An arginine on a helix of the Coprothermobacter molybdopterin synthase catalytic subunit sat at the heart of this binding site, where two loops of a nanobody converged on it. Beside that helix ran a strand whose backbone offered hydrogen bonds. All structures and outcomes described here were computed, and none was confirmed by experiment.

Target sequence: MPTMEDTNMGSFIVFQGKVRNHSENGEVQAIEYSAYEELALSQLRKIVQETEEKYSVTVYAAHRIGRLNVGETALVVATLSSHRQEGFLATMEIIDRIKKEVPIWKKEILTDGRAVWL

Starting nanobody: QVQLQESGGGLVQPGSSLRLSCAASGFTFSSYGMHWVRQAPGKGPEWVSSISSSGSYTNYATSVKGRFSISRDNPSKTLYLQMNSLRPEDSAVYYCAADLYVPGMLIARGLAYRGQGTQVTVSS

Structure prediction before any mutation:
Amino acid sequence: MPTMEDTNMGSFIVFQGKVRNHSENGEVQAIEYSAYEELALSQLRKIVQETEEKYSVTVYAAHRIGRLNVGETALVVATLSSHRQEGFLATMEIIDRIKKEVPIWKKEILTDGRAVWL
Amino acid sequence: QVQLQESGGGLVQPGSSLRLSCAASGFTFSSYGMHWVRQAPGKGPEWVSSISSSGSYTNYATSVKGRFSISRDNPSKTLYLQMNSLRPEDSAVYYCAADLYVPGMLIARGLAYRGQGTQVTVSS
């Protein structure tokens, strides 16, 4: 997790994507995240590096794999930048690209015992 | 004791090629993604290229794409960077680095180990 160690940076933004207790499928017990991990990591790094170059920001990103219970954090994105505008733009863009481009699969485990692929 | 030792740097003319090597020891090399990072005087570190643990997936900074090629040889525990069509702006100390590995996590930007670096100077 990055910190504000670089005094020429004026913005530090953190996004945490958490497992919610409900979805359109019902009450959620857990989400199982799976991936072809070598490819998923390669794509995550590519997205991070491209975003850093585009906005002149520093980005840290981590996504959990495996079973996460309600309230646990699945994704953390942290953005360090000189000013807030490029920080917010970069943070929004990288989260969208991660969800669209990184091959991580989600299976919702519902409290009634059903499992639903998302 | 973990060690990463870079070699192959030098002073060359623009348009030349160099091949950097990084010898790894003290950890399970084939389990880690690897990177090249460079740092020019007065600048912050700049990511250059990454390669996945098996070597199947590679990535490059826009400034070097098409000119540089990363590769690895897991049996010999060696990482390589082939640098072609070198430019003065490629002058820097080049470091090899290993991913931070945490089971059950995909982590982009986090390094477990980094070498001491090798100097590349491209002078017109």
């Amino acid at each position: 997790m990055p910190t504000m160690e670089d005094t020429n940076m004026g913005s530090f933004i953190v996004f945490q994507g958490k497992v919610r207790n409900h979805s359109e499928n019902g009450e959620v017990q857990a989400i199982e995240y799976s991936a072809y991990e070598e490819l998923a990591l390669s794509q995550l790094r590519k997205i991070v590096q491209e975003t850093e170059e585009k906005y002149s920001v520093t980005v840290y990103a981590a996504h959990r794999i495996g079973r996460l219970n309600v309230g646990e954090t699945a994704l953390v994105v942290a953005t360090l930048s000189s000013h807030r505008q490029e920080g917010f733009l970069a943070t929004m863009e990288i989260i969208d690209r991660i969800k669209k481009e990184v091959p991580i699969w989600k299976k919702e485990i519902l409290t009634d015992g059903r499992a639903v692929w998302l | 004791q973990v060690q990463l030792q870079e070699s192959g740097g030098g002073l060359v003319q623009p348009g030349s090629s160099l091949r950097l090597s990084c010898a790894a020891s003290g950890f399970t090399f084939s389990s880690y993604g690897m990177h090249w990072v460079r740092q020019a005087p007065g600048k912050g570190p700049e990511w250059v290229s990454s390669i996945s643990s098996s070597g199947s997936y590679t990535n490059y900074a826009t400034s070097v794409k098409g000119r540089f090629s990363i590769s690895r040889d897991n049996p010999s525990k060696t990482l390589y960077l082939q640098m072609n069509s070198l430019r003065p702006e490629d002058s820097a100390v080049y470091y090899c680095a290993a991913d931070l590995y945490v089971p059950g996590m995909l982590i982009a930007r986090g390094l477990a180990y980094r070498g001491q670096g090798t100097q590349v100077t491209v002078s017109s």

Residues are numbered sequentially along each chain and belong to the nanobody unless marked as the target's. The arginine, target R45, lay against H35 of CDR1 and formed a salt bridge with D99 of CDR3. CDR2 gathered around target E38, while G104, L106 and A108 of CDR3 bonded backbone to backbone with target I65, H63 and A61. Each step modified the current lead, and its edits were carried forward only if the variant ranked higher.

The first step combined Y57F in CDR2 with G110P in CDR3. Y57 had rested on target Y36, E38, L39 and S42, while G110 only grazed target R45. The pair was predicted to boost binding and was kept. F57 retained most of the ring's contacts, and P110 reached target Y60. Proline may have helped both by adding surface and by stiffening the loop, though its share could not be separated from that of F57.

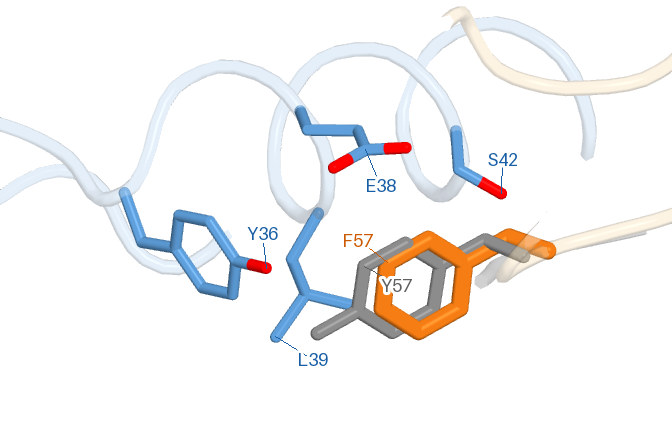
Y57F is shown with the old side chain in gray, the new one in orange, and target Y36, E38, L39 and S42 in blue. Only one of the repeated predictions is pictured each time, with dashes for its possible hydrogen bonds; the description keeps to bonds found in a majority of the models.

Next came Y32S/S53A. Y32 in CDR1 had no lasting contact with the target, and S53 in CDR2 now only brushed target E38. This variant ranked higher and became the current lead. S32 stayed out of contact, but A53 made a backbone hydrogen bond to target E38, as S53 had at the start. N59 gained a bond to target S42 and P110 met target V59, while T62 lost its bond to target E53 and L106 left target A40. A small resettling of the interface may explain the gain.

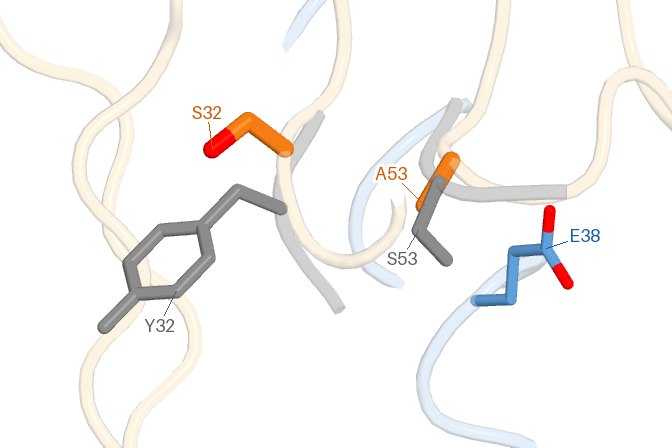
The Y32S/S53A edits are shown with target E38.

L100E/A112S changed two CDR3 residues that had no consistent target partner. The result was a better predicted binder, and both edits were carried forward. Neither new side chain engaged the target. Elsewhere, L106 regained target A40 and I107 eased away from target Y60, shifts that did not clearly explain the improvement.

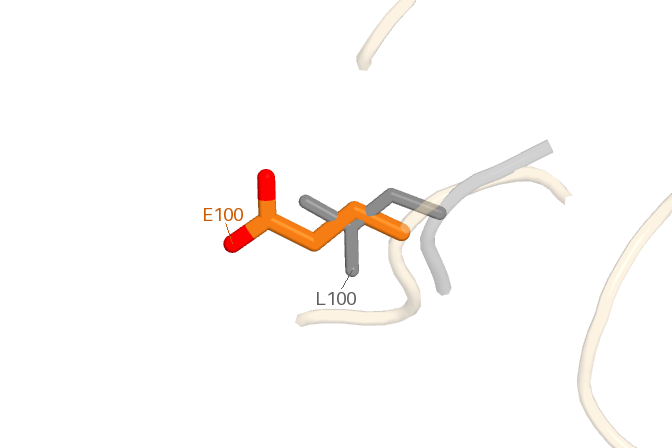
L100E is shown, with no target residue near enough to draw.

In S52R/F57Y, both edits fell in CDR2, where S52 had hydrogen-bonded to target E38 and F57 had covered target Y36, E38, L39 and S42. Binding was predicted to weaken greatly. R52 lay against target L39 and S42, Y57 moved to target K46, and S54 and N59 lost hydrogen bonds to target E38 and S42, respectively. Although arginine can pair with glutamate, here it was probably too long and displaced the ring instead.

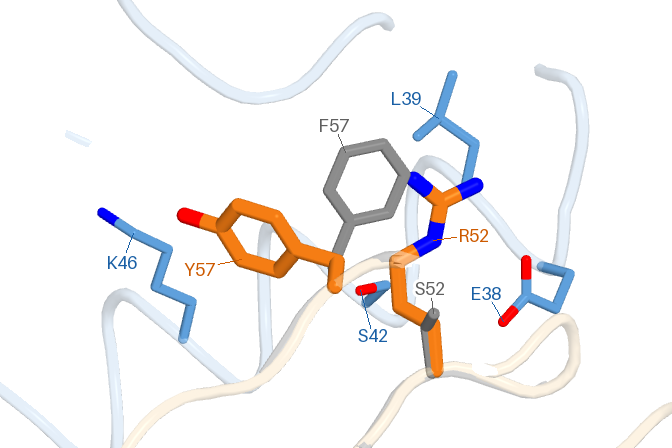
S52R/F57Y is shown with target E38, L39, S42 and K46, with the old binder overlaid on the new pose.

F57L/G104Y replaced the same ring along with the glycine whose backbone bonded to target I65. It ranked lower than the current lead. Y104 preserved the backbone bond without adding contacts, and L57 no longer reached target Y36. Leucine may have covered this patch less fully than a flat ring, or the loop may have missed glycine's flexibility.

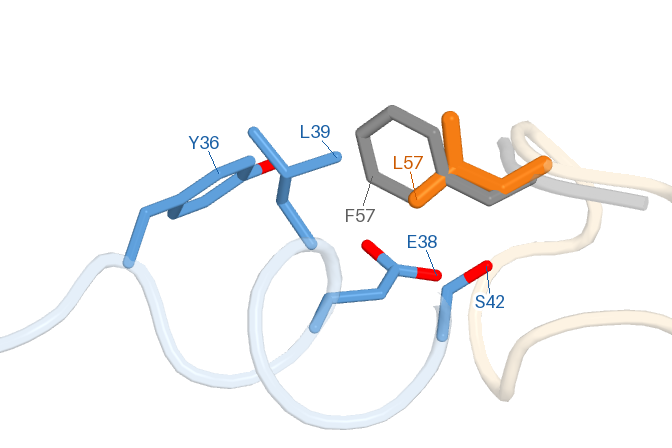
F57L is shown beside target Y36, E38, L39 and S42.

The following step, F57T/G104I, put β-branched residues in place of the ring on the target helix and the glycine beside target I65. It gave a much poorer predicted binder, with no reliable placement on the target. Lost aromatic surface and a more restricted loop backbone were both plausible causes.

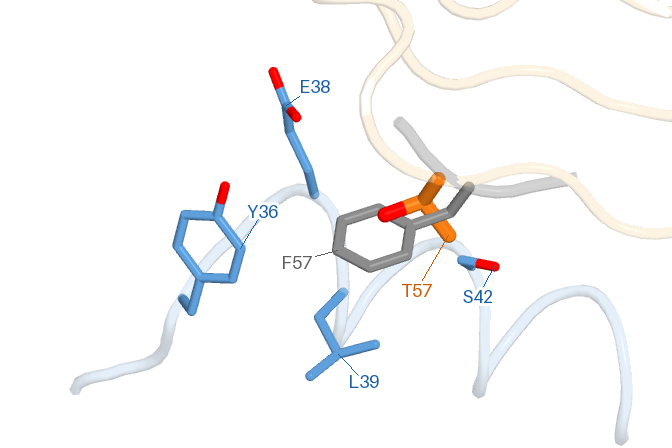
F57T is shown with target Y36, E38, L39 and S42.

S52H/L106E altered a hydrogen-bond partner of target E38 and the leucine nestled among target E37, A40, L41, I65 and I104. These edits were predicted to diminish binding sharply, and the modelled complex was too uncertain to assign contacts. Glutamate would bring charge into a largely nonpolar pocket, next to the like-charged target E37, while histidine may have crowded CDR2.

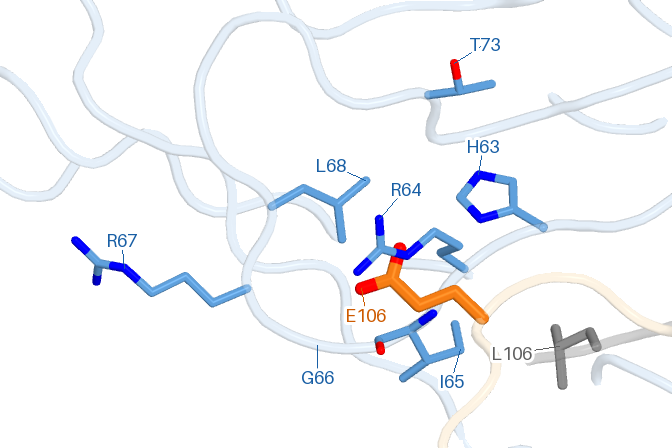
L106E is shown with target H63, R64, I65, G66, R67, L68 and T73, with the variant overlaid on the earlier design's pose.

F57W/D99A enlarged the ring beside target L39 and S42 and removed the carboxylate paired with target R45. The variant ranked far lower and adopted no dependable binding mode. Losing the salt bridge was a likely cost, although the bulk of tryptophan could also have contributed.

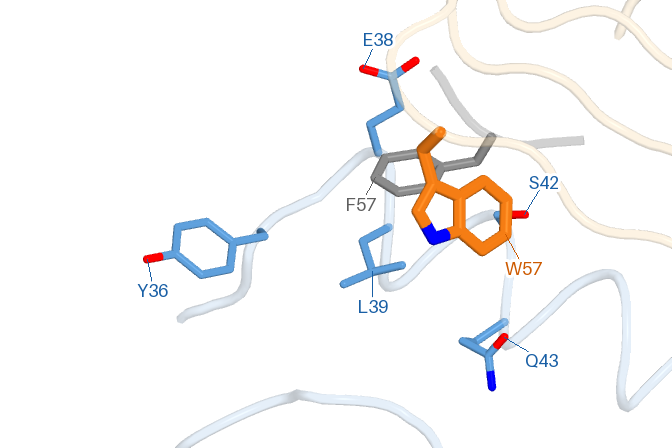
F57W is shown near target Y36, E38, L39, S42 and Q43.

G104V/L106W added bulk at two CDR3 positions whose backbones bonded to target I65 and H63. Predicted binding weakened severely, and the nanobody could not be positioned with confidence. The pocket that accommodated leucine may have been too small for tryptophan, and valine may have strained the loop.

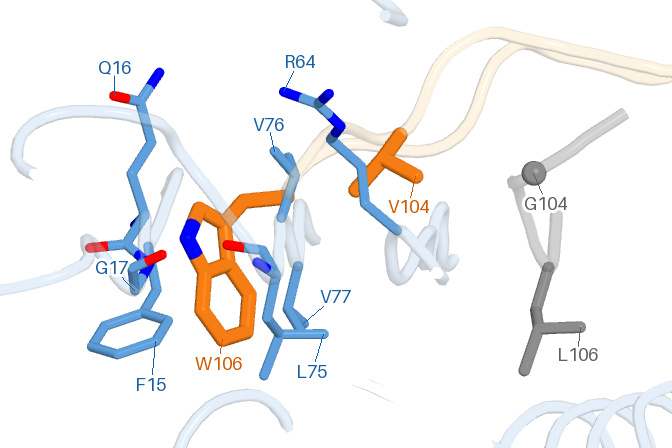
G104V/L106W is overlaid on the earlier design's pose, with target F15, Q16, G17, R64, L75, V76 and V77 drawn.

F57Y/L111G returned a hydroxyl to the ring on the target helix and removed a CDR3 side chain that leaned on target R45. This was a far poorer predicted binder. Y57 still touched target E38, L39 and S42, but G111 made no stable contact, and P110 lost target V59 and Y60. I107 gained a backbone bond to target R45. The pattern suggested that L111 had braced CDR3 as well as covering the arginine.

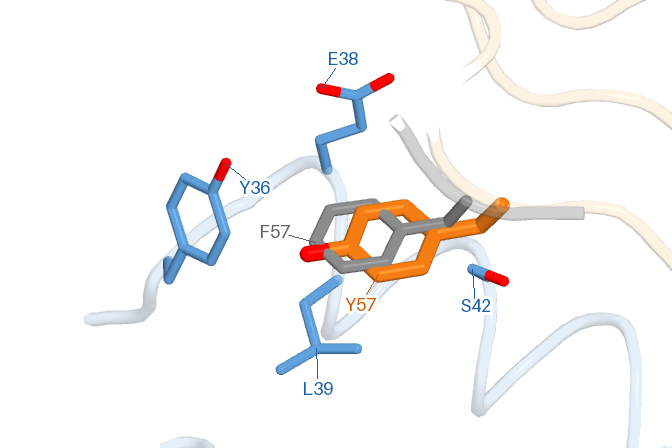
F57Y is shown against target Y36, E38, L39 and S42.

M105E/I107V involved two lightly engaged CDR3 residues, with M105 skimming target A62, H63 and R64, and I107 skimming target L41, R45 and Y60 to A62. Predicted binding was essentially unchanged, so the current lead stayed. E105 settled against target R64 without a salt bridge, and V107 against target Y60. Both side chains probably had enough room to tolerate these changes.

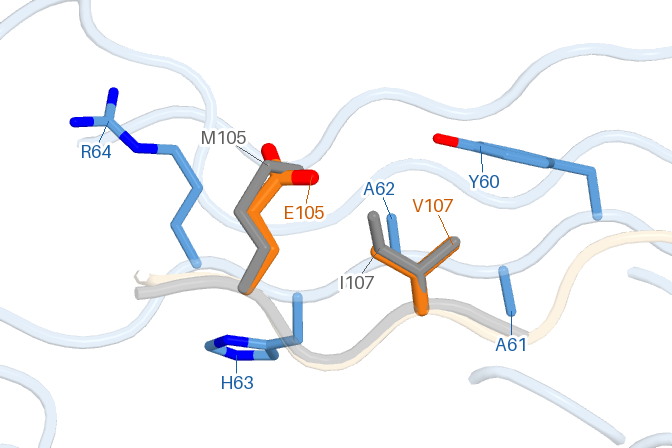
M105E/I107V is shown along target Y60, A61, A62, H63 and R64.

Back in CDR2, S54V/N59D replaced a serine bonded to target E38 and an asparagine that bonded to target S42 and touched target K46. The design ranked much lower. V54 kept the backbone bond but had no hydroxyl to offer, and D59 retained only a faint contact with target K46. A53 lost its backbone bond to target E38 as G55 and S56 gained theirs, which apparently could not make up for the missing side-chain donors.

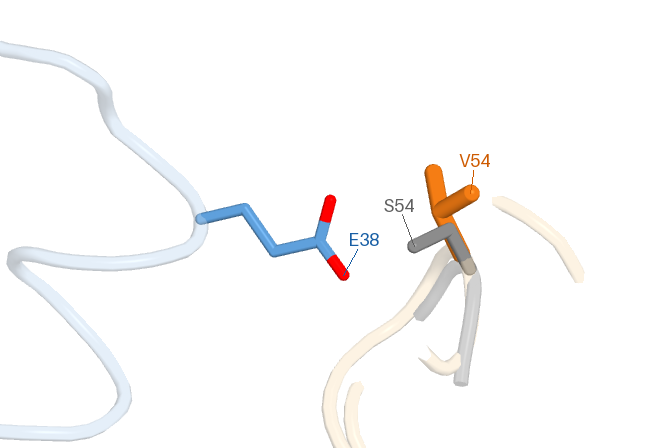
S54V is shown next to target E38.

M105E/A108E paired the earlier edit near target R64 with a change to the alanine tucked against target L44 and R45. Together they were predicted to diminish binding greatly. Yet E108 gained a salt bridge to target R45 and a hydrogen bond to target Q49, while L106, R109 and P110 each lost some contact. Since M105E had been tolerated alongside I107V, A108E was the likelier cause, perhaps because it forced a long, charged side chain into a tight space.

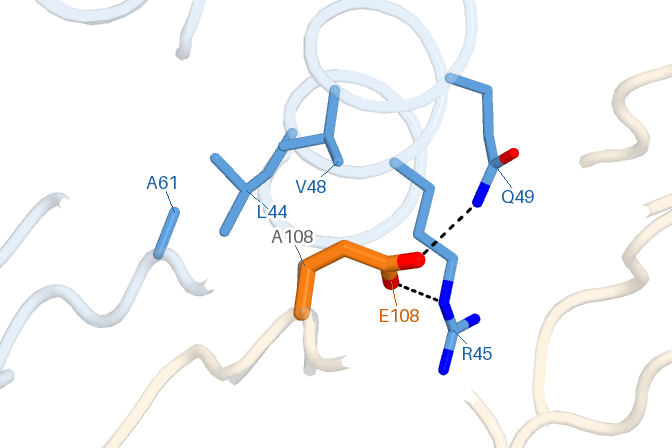
A108E is shown among target L44, R45, V48, Q49 and A61.

S54R/G104P changed the hydrogen-bond partners of target E38 and I65. The variant was a poorer predicted binder. Both positions kept their backbone bonds, but R54 lost the side-chain bond and formed no salt bridge. Bonds to target E38 shifted from A53 to G55 and S56, and L106 slipped off target A40 and L41, possibly because proline reshaped the loop.

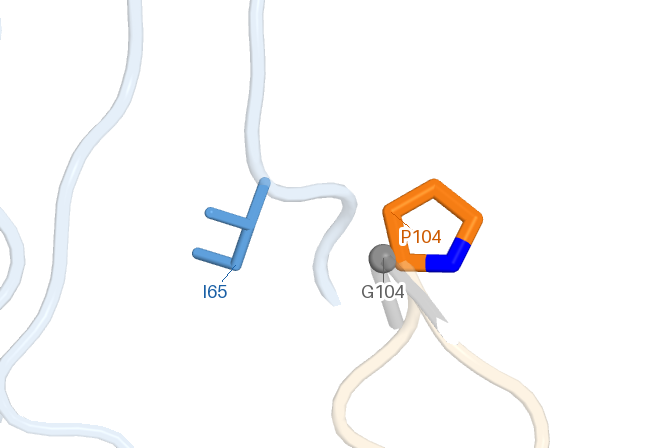
G104P is shown beside target I65.

M105G/L111A trimmed both the methionine that brushed the target strand and the leucine on target R45. The pair ranked far below the current lead. G105 made only glancing contacts, A111 fell short of the target, and P110 lost target T58 and V59. This echoed L111G and supported a bracing role for leucine, though G105 may also have loosened the loop.

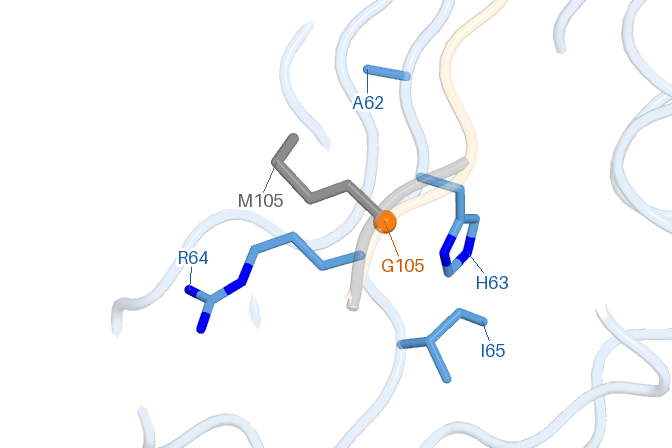
M105G is shown with target A62, H63, R64 and I65.

A108V/P110L enlarged the alanine against target L44 and R45 and replaced the proline spanning target T58, V59 and Y60. It was predicted to weaken binding substantially. V108 added target V48, but L110 found no steady partner, L111 left target R45, and N59 lost a bond to target S42. Loss of proline's shape, crowding by valine, or both may have unseated the loop.

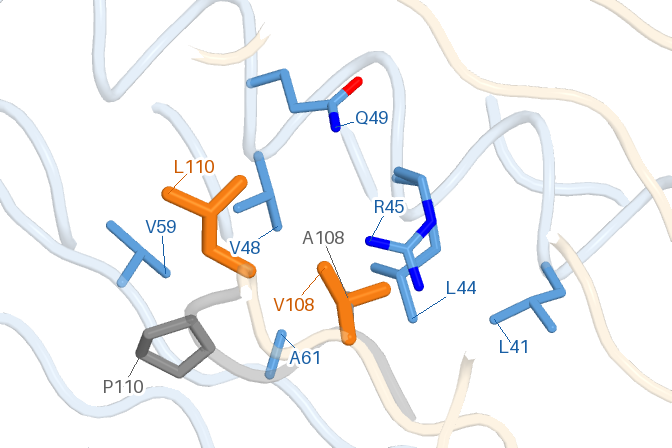
A108V/P110L is shown with target L41, L44, R45, V48, Q49, V59 and A61.

The best design overall carried Y32S/S53A/Y57F/L100E/G110P/A112S. It ranked far higher than the starting nanobody, and its interface was predicted with confidence.

Final nanobody: QVQLQESGGGLVQPGSSLRLSCAASGFTFSSSGMHWVRQAPGKGPEWVSSISASGSFTNYATSVKGRFSISRDNPSKTLYLQMNSLRPEDSAVYYCAADEYVPGMLIARPLSYRGQGTQVTVSS

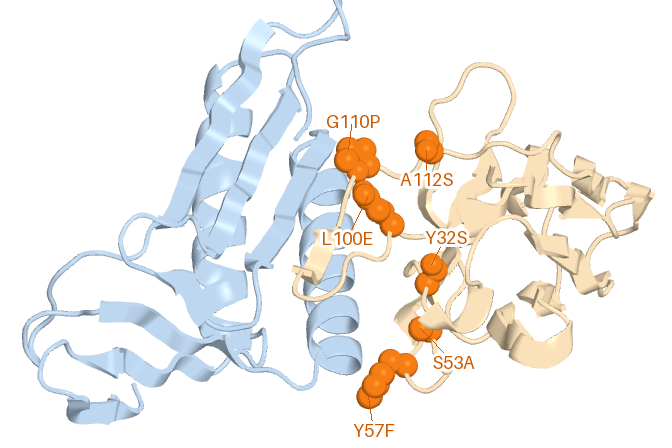
The final complex is shown with the target in pale blue, the binder in pale orange, and side chains that differ from the start as orange spheres.

Because the edits came in pairs, the preferences of single positions remained inferences. In CDR2, the predictions favored small hydrogen-bond donors, S52 and S54, around target E38, a phenylalanine at 57 across the helix, and N59 beside target S42. Around target R45, they favored the charge of D99 and the nonpolar bulk of L111. Along the target strand, they favored backbone pairing supported by glycine at 104, a pocket-sized leucine at 106, a small alanine at 108 and proline at 110, with some latitude at 105 and 107. They disfavored larger residues at 52 and 54, extra bulk or charge at 106 and 108, and a shorter side chain at 111, even when such variants made attractive new contacts.